Side-chain substitutions in a nanobody against ribosomal protein bL21

Our target is large ribosomal subunit protein bL21: MYALVEIKGKQYKAEKGALLTVDRLDTPEGQELEFDSVLLTSDGEKVSVGTPYVDGVKVKVSVEGEEKGDKVTIFKFKKRKAYRKRQGHRQKYSSIRVTDIIGA

Our starting binder is a nanobody: QVQLVETGGGLVQPGGSLRLSCTASGFTSSNYYDNWVRQAPGKGLEWLSLINESGTIISYADSVKGRFTISRDNAKNTLYLQMNSLQPDDTAVYFCARWDLDDDDPTGQVELHWGQGTQVTVSS

Backbone model:
Amino acid sequence: MYALVEIKGKQYKAEKGALLTVDRLDTPEGQELEFDSVLLTSDGEKVSVGTPYVDGVKVKVSVEGEEKGDKVTIFKFKKRKAYRKRQGHRQKYSSIRVTDIIGA
Amino acid sequence: QVQLVETGGGLVQPGGSLRLSCTASGFTSSNYYDNWVRQAPGKGLEWLSLINESGTIISYADSVKGRFTISRDNAKNTLYLQMNSLQPDDTAVYFCARWDLDDDDPTGQVELHWGQGTQVTVSS
């Protein structure tokens, strides 16, 4: 049993027990969320496809932590007048554990 | 480099038929869903049909059931959409799209790949 769930414009394969790394959610570690943006469910024999979302299906997750992408250092070519601003920009992520797929 | 390419669009009279093709290249997965999706002028995307890699799972939107038939030829890496009884409101850009489920992305993300689309115009 799995679902394809859309989270912040990206799609993920959700199975019970799977760990997903998604763009940062504002939900604290240890809290649960439900997503109803389910595009498809499969039990290995039958598939339900949403138009755009499958009605009555939710993916439950527990937030397990936050991760940060690597800082990018871009001050590297020569120049004298370097502007300088330290320019790290990094993508932040949340680690979420799929705890259940409800209604499938 | 993965690629999906649609062909077979064109102008057709109401009541007519067309067969669209979508040729896949560069994919290494063996577990995926292929889809047909369309976008009418000024409208959002409308999902039409889905087929898995072996052709054993097929689904249609209610709006096209009985008129459209999805199929595939795995020897040619080609997905088809046979469209019959076309009407003016079937006018749209038609896309093929693939959800590739085989890659064990450590984030759990599934890649959705799109073709560039082919225009279908139904008009007398």

The site lies mostly on target strands. Numbering each chain sequentially, binder Y33, W47, I57 and W99 cover a hydrophobic patch that includes target L4, L39, L40, V47 and V49. In the binder's CDR3 loop, T107, G108 and V110 form backbone hydrogen bonds with target T21, K13 and Q11, respectively. All structures and outcomes here are computed, not measured. Each step alters the best binder so far, which we call the baseline.

1. We begin with S59R, which ranks about level with the baseline. In CDR2, serine only grazes target V49, whereas arginine rests against it and hydrogen bonds to the backbone of target V47. Other contacts come and go, with binder W99 losing target L40. The added bond brings no clear benefit, so serine stays.

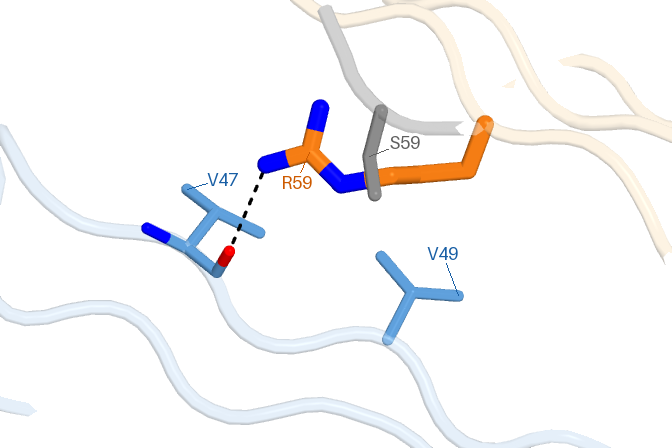
S59R beside target V47 and V49, with the old side chain gray, the new one orange and the target's residues blue. These views use one predicted model apiece and draw its polar contacts as dashes; the text counts only contacts that most of the models share.

2. Y33N/W99F/V110F/L112I is computed to be unfavorable and is set aside. In CDR1, N33 keeps a hydrogen bond to target Y2 but leaves target L40 and V47. In CDR3, F99 loses target L39, while F110 and I112 both lie against target Q11. Thinner coverage of the hydrophobic patch may be responsible, though the substitutions cannot be judged separately.

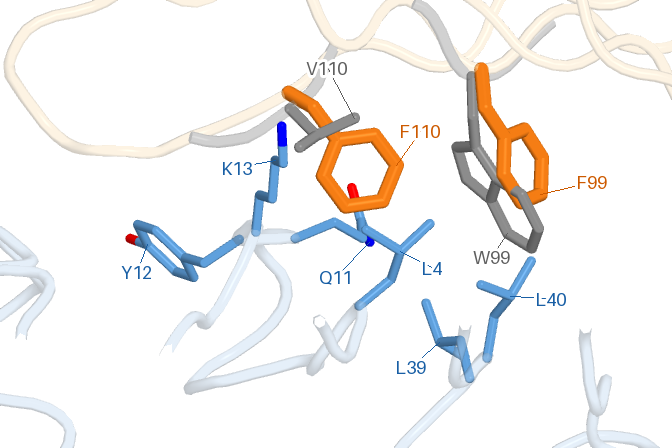
V110F and W99F with target L4, Q11, Y12, K13, L39 and L40.

3. E53D/S54N/D104E/T107S is predicted to be tolerated, leaving the baseline unchanged. Binder positions 53 and 54 have no lasting target contact before or after. The longer E104 reaches target K13, and S107 preserves the backbone bond to target T21, as we might expect of such conservative exchanges.

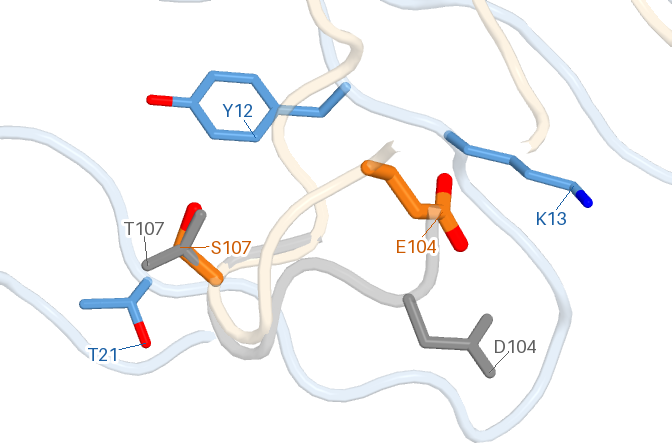
T107S and D104E with target Y12, K13 and T21.

4. S54N/W99Y/D102N/E111H ranks higher and becomes the baseline. Y99 holds target L4 and L40 but gives up L39, and the other three positions make no stable contact. Elsewhere, binder D103 gains a salt bridge to target K13, and binder V110 settles against target Q11. Removing two acidic side chains may help CDR3 adopt this arrangement, but no single substitution can take the credit.

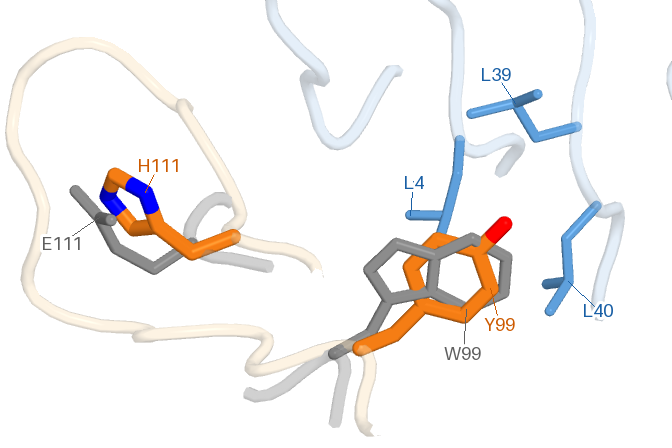
W99Y and E111H with target L4, L39 and L40.

5. T107Y leaves the ranking essentially unchanged, and threonine stays. Tyrosine keeps both the backbone bond and the packing with target T21, and it also reaches target Y93. Since serine is tolerated here too, the backbone probably matters more than the size of the side chain.

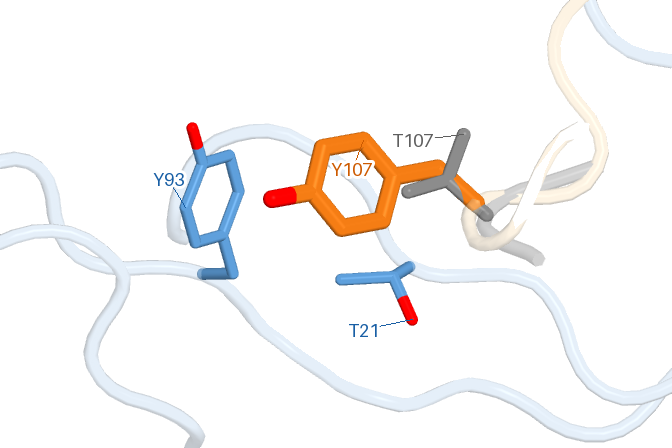
T107Y beside target T21 and Y93.

6. With I57A, the design is less likely to bind, by the model. This CDR2 position still touches target V47, but binder Y99 loses target L40, while binder W47 picks up target T51. A lone methyl group presumably covers the valine less fully than isoleucine, which we keep.

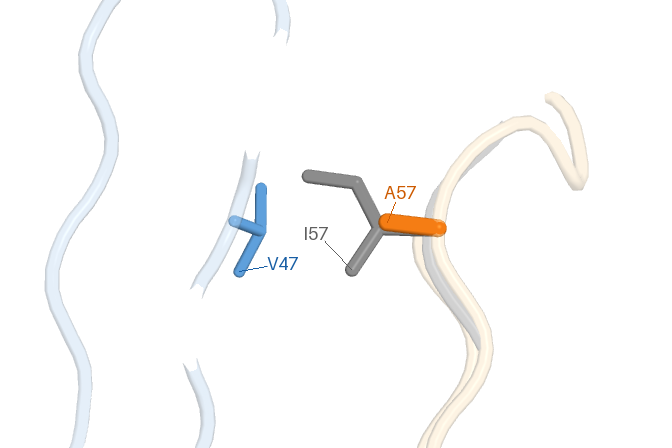
I57A beside target V47, with the old binder overlaid on the new pose.

7. L50F is predicted to weaken binding. In CDR2, leucine touches target V47, and phenylalanine extends to target L40 and V49 as well. However, binder Y33 loses its hydrogen bond to target S42, binder Y99 loses target L40, and the binder's D103 salt bridge disappears. The ring may crowd its neighbours, and leucine remains.

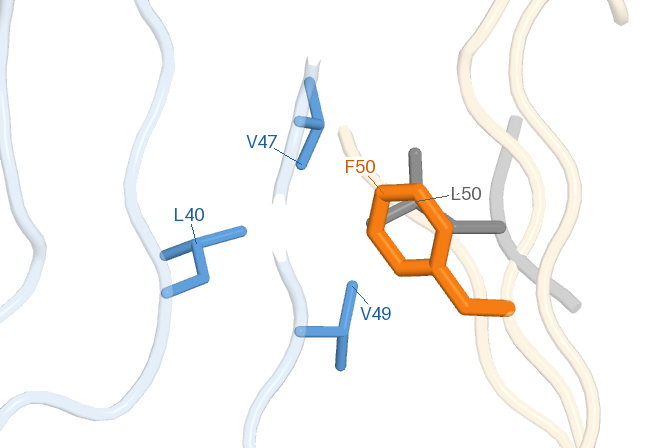
L50F with target L40, V47 and V49.

8. G108R is computed to be neutral and is not carried forward. Arginine retains the backbone bond to target K13, adds a hydrogen bond to that backbone, forms a salt bridge with target E15 and lies along target A18 and L20. Its positive charge also approaches that of target K13, which may cancel these gains.

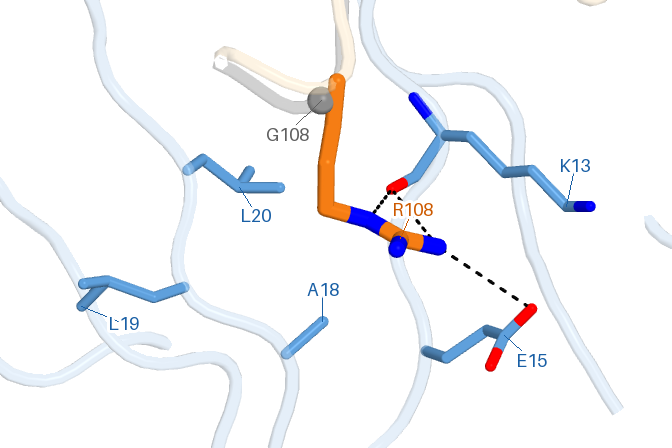
G108R with target K13, E15, A18, L19 and L20.

9. N54S/Y99W/N102D/Q109R ranks lower, so the baseline stands. Like glutamine, R109 lies against target K10 and Y12, but it places a positive charge beside the lysine. W99 trades target L40 for L39, and binder Y33 loses its bond to target S42. Repulsion is a plausible cause, though the three accompanying reversions prevent a firm conclusion.

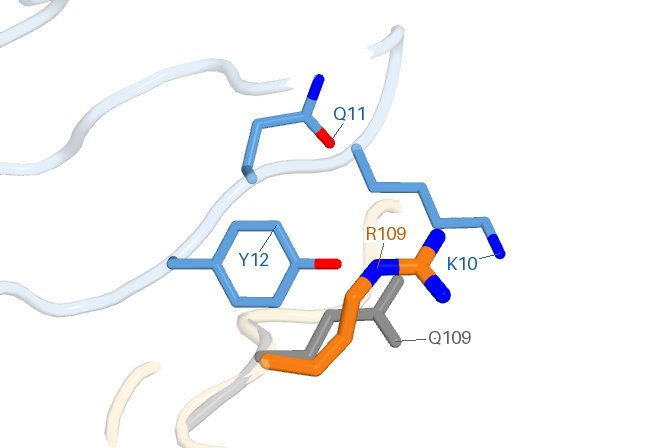
Q109R beside target K10, Q11 and Y12.

10. Y99I/L101Y/T107V/Q109I is predicted to be severely damaging and is dropped. In the baseline, these CDR3 residues together touch target L4, L40, T21, K10 and Y12. The variant cannot be placed reliably on the target, so we have no new contacts to explain the loss.

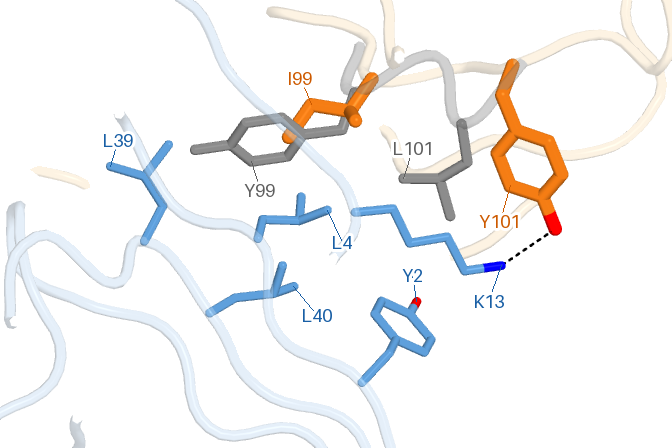
Y99I and L101Y with target Y2, L4, K13, L39 and L40.

11. Y33M/Y99I/Q109Y/V110T ranks far lower and is discarded. The original residues span the site, from target Y2, L40 and V47 to the strand running from target K10 to K13. Again, no dependable complex emerges. Y99I is shared with the previous step, which makes it a suspect without establishing it as the cause.

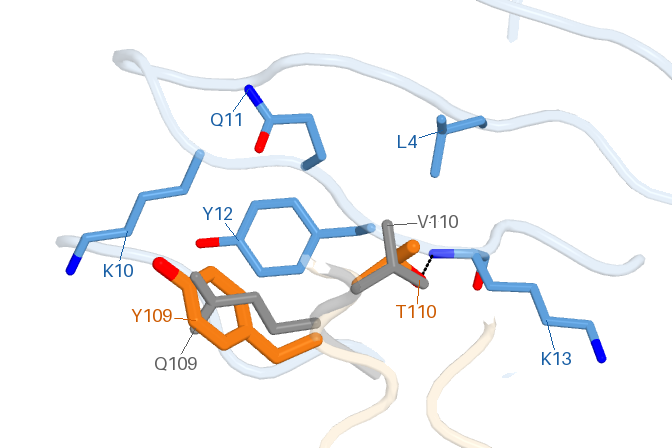
V110T and Q109Y with target L4, K10, Q11, Y12 and K13.

12. Y33L is predicted to be advantageous and enters the baseline. Tyrosine hydrogen bonds to target Y2 and S42 and touches target Y2, L40 and V47, whereas leucine keeps only the contact with L40. The contacts alone do not explain the gain. Perhaps a smaller nonpolar side chain fits more easily, with no hydroxyl to strip of water.

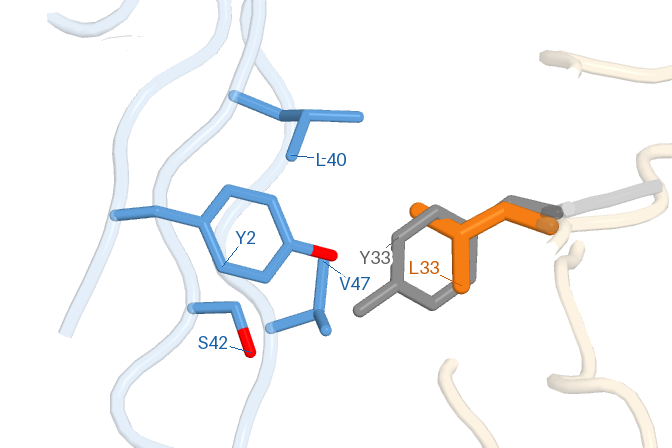
Y33L with target Y2, L40, S42 and V47.

13. G108L makes binding less likely, by the model, and glycine stays. The backbone bond to target K13 survives and leucine reaches target L20, but binder L50 loses target V49. A side chain here may carry a cost that arginine repays through polar contacts and leucine cannot.

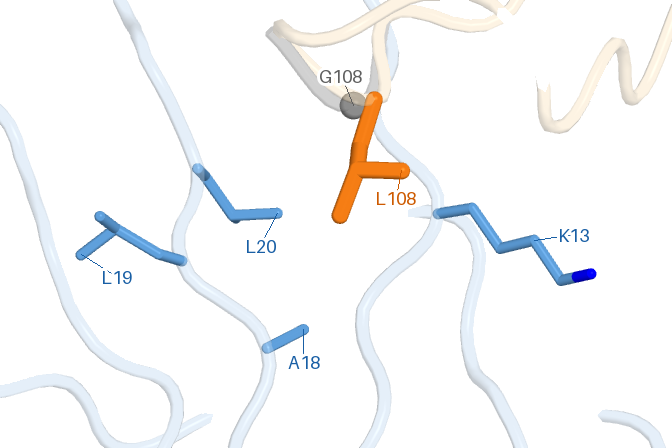
G108L with target K13, A18, L19 and L20.

14. Y99W is predicted to strengthen binding and is carried forward. Tryptophan keeps target L4 and exchanges target L40 for Q11 and L39. Its broader ring may complement the smaller binder L33, which still covers target L40. Steps 4 and 9 seem to point the other way, but both include other substitutions and have tyrosine at binder position 33.

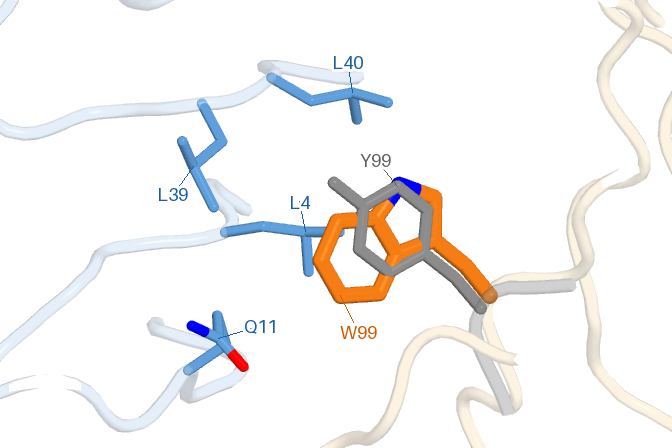
Y99W with target L4, Q11, L39 and L40.

15. I57D/L101N/P106S/G108M is computed to be highly unfavorable and is rejected. In the baseline, I57 rests on target G44, E45 and V47, and L101 on target Y2 and L4. Making both polar plausibly removes hydrophobic support, but the variant's placement is too uncertain to show this or to separate the substitutions.

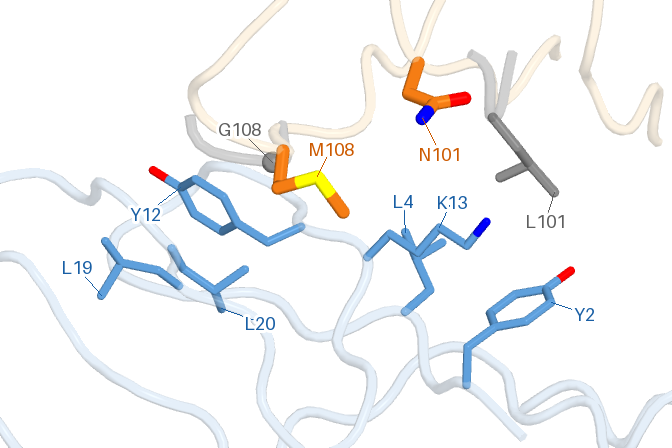
G108M and L101N with target Y2, L4, Y12, K13, L19 and L20.

16. L101T ranks lower, so leucine remains. Threonine gains a backbone hydrogen bond to target K13 but lets go of target Y2 and L4. That aromatic and aliphatic pair appears to need the longer, nonpolar reach of leucine.

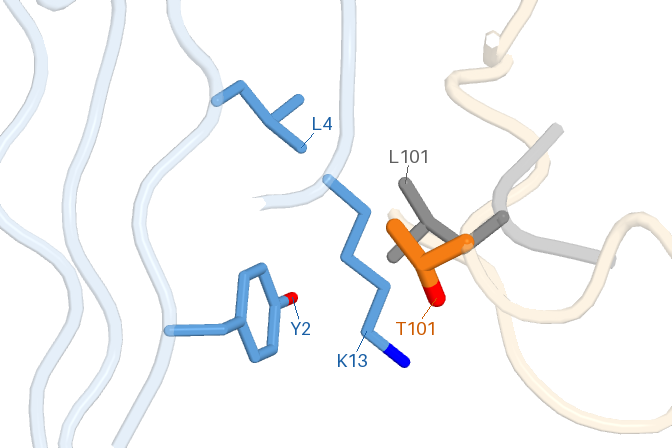
L101T beside target Y2, L4 and K13.

17. I57Y is predicted to be damaging and is not kept. Tyrosine holds target V47, hydrogen bonds to its backbone and touches target K46, but it leaves the target loop at G44 and E45. With alanine also ranking lower, isoleucine's intermediate size and branched shape seem to suit this spot.

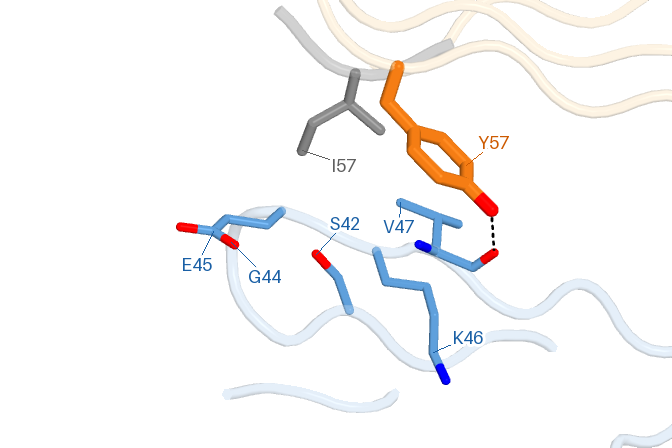
I57Y with target S42, G44, E45, K46 and V47.

18. With V110Q, the design is far less likely to bind, by the model, and valine stays. Glutamine keeps the backbone bond to target Q11 and the contact with target Y12, while its other packing shifts from target Q11 to L4 and K13. Binder I57 also loses target E45. These changes hardly explain so large a drop; burying a polar amide or losing valine's preference for strand geometry may contribute.

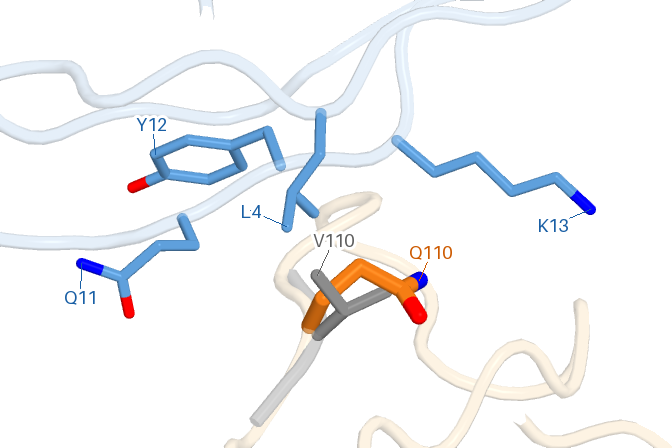
V110Q with target L4, Q11, Y12 and K13.

The best design is the baseline from step 14, which ranks far higher than the start and has a confidently predicted interface. With tryptophan restored at position 99, it differs from the start by Y33L/S54N/D102N/E111H.

Its sequence is: QVQLVETGGGLVQPGGSLRLSCTASGFTSSNYLDNWVRQAPGKGLEWLSLINENGTIISYADSVKGRFTISRDNAKNTLYLQMNSLQPDDTAVYFCARWDLNDDDPTGQVHLHWGQGTQVTVSS

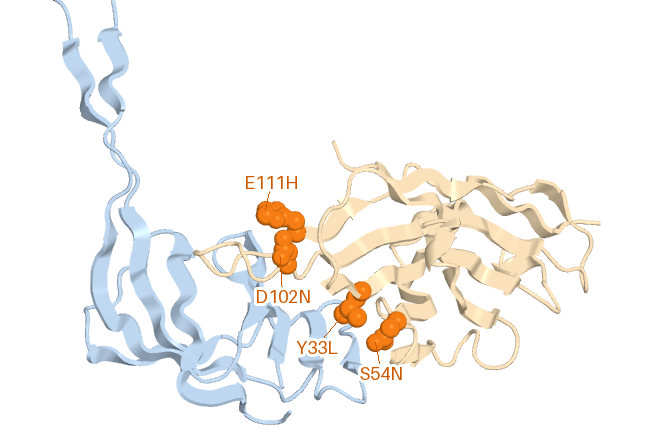
The whole final complex, with the target pale blue, the binder pale orange and side chains that differ from the start as orange spheres.

So what does this target want? The predictions favor well-fitted hydrophobic side chains: binder L33 on target L40, binder L50 and I57 around target V47, binder W47 on target V49, binder W99 on target L4 and L39, and binder L101 on target Y2 and L4. They also favor a CDR3 held by backbone bonds at positions 107, 108 and 110. Position 107 accepts threonine, serine or tyrosine, position 108 accepts glycine or arginine, and position 110 does best with valine among the residues tried. The top design also keeps neutral binder Q109 beside target K10 and acidic binder D103 paired with target K13.

The predictions argue against phenylalanine at binder position 50, alanine or tyrosine at 57, leucine at 108, polar replacements at 101 or 110 and, less certainly, positive charge at 109. On this surface, nonpolar fit appears to count for more than an extra hydrogen bond.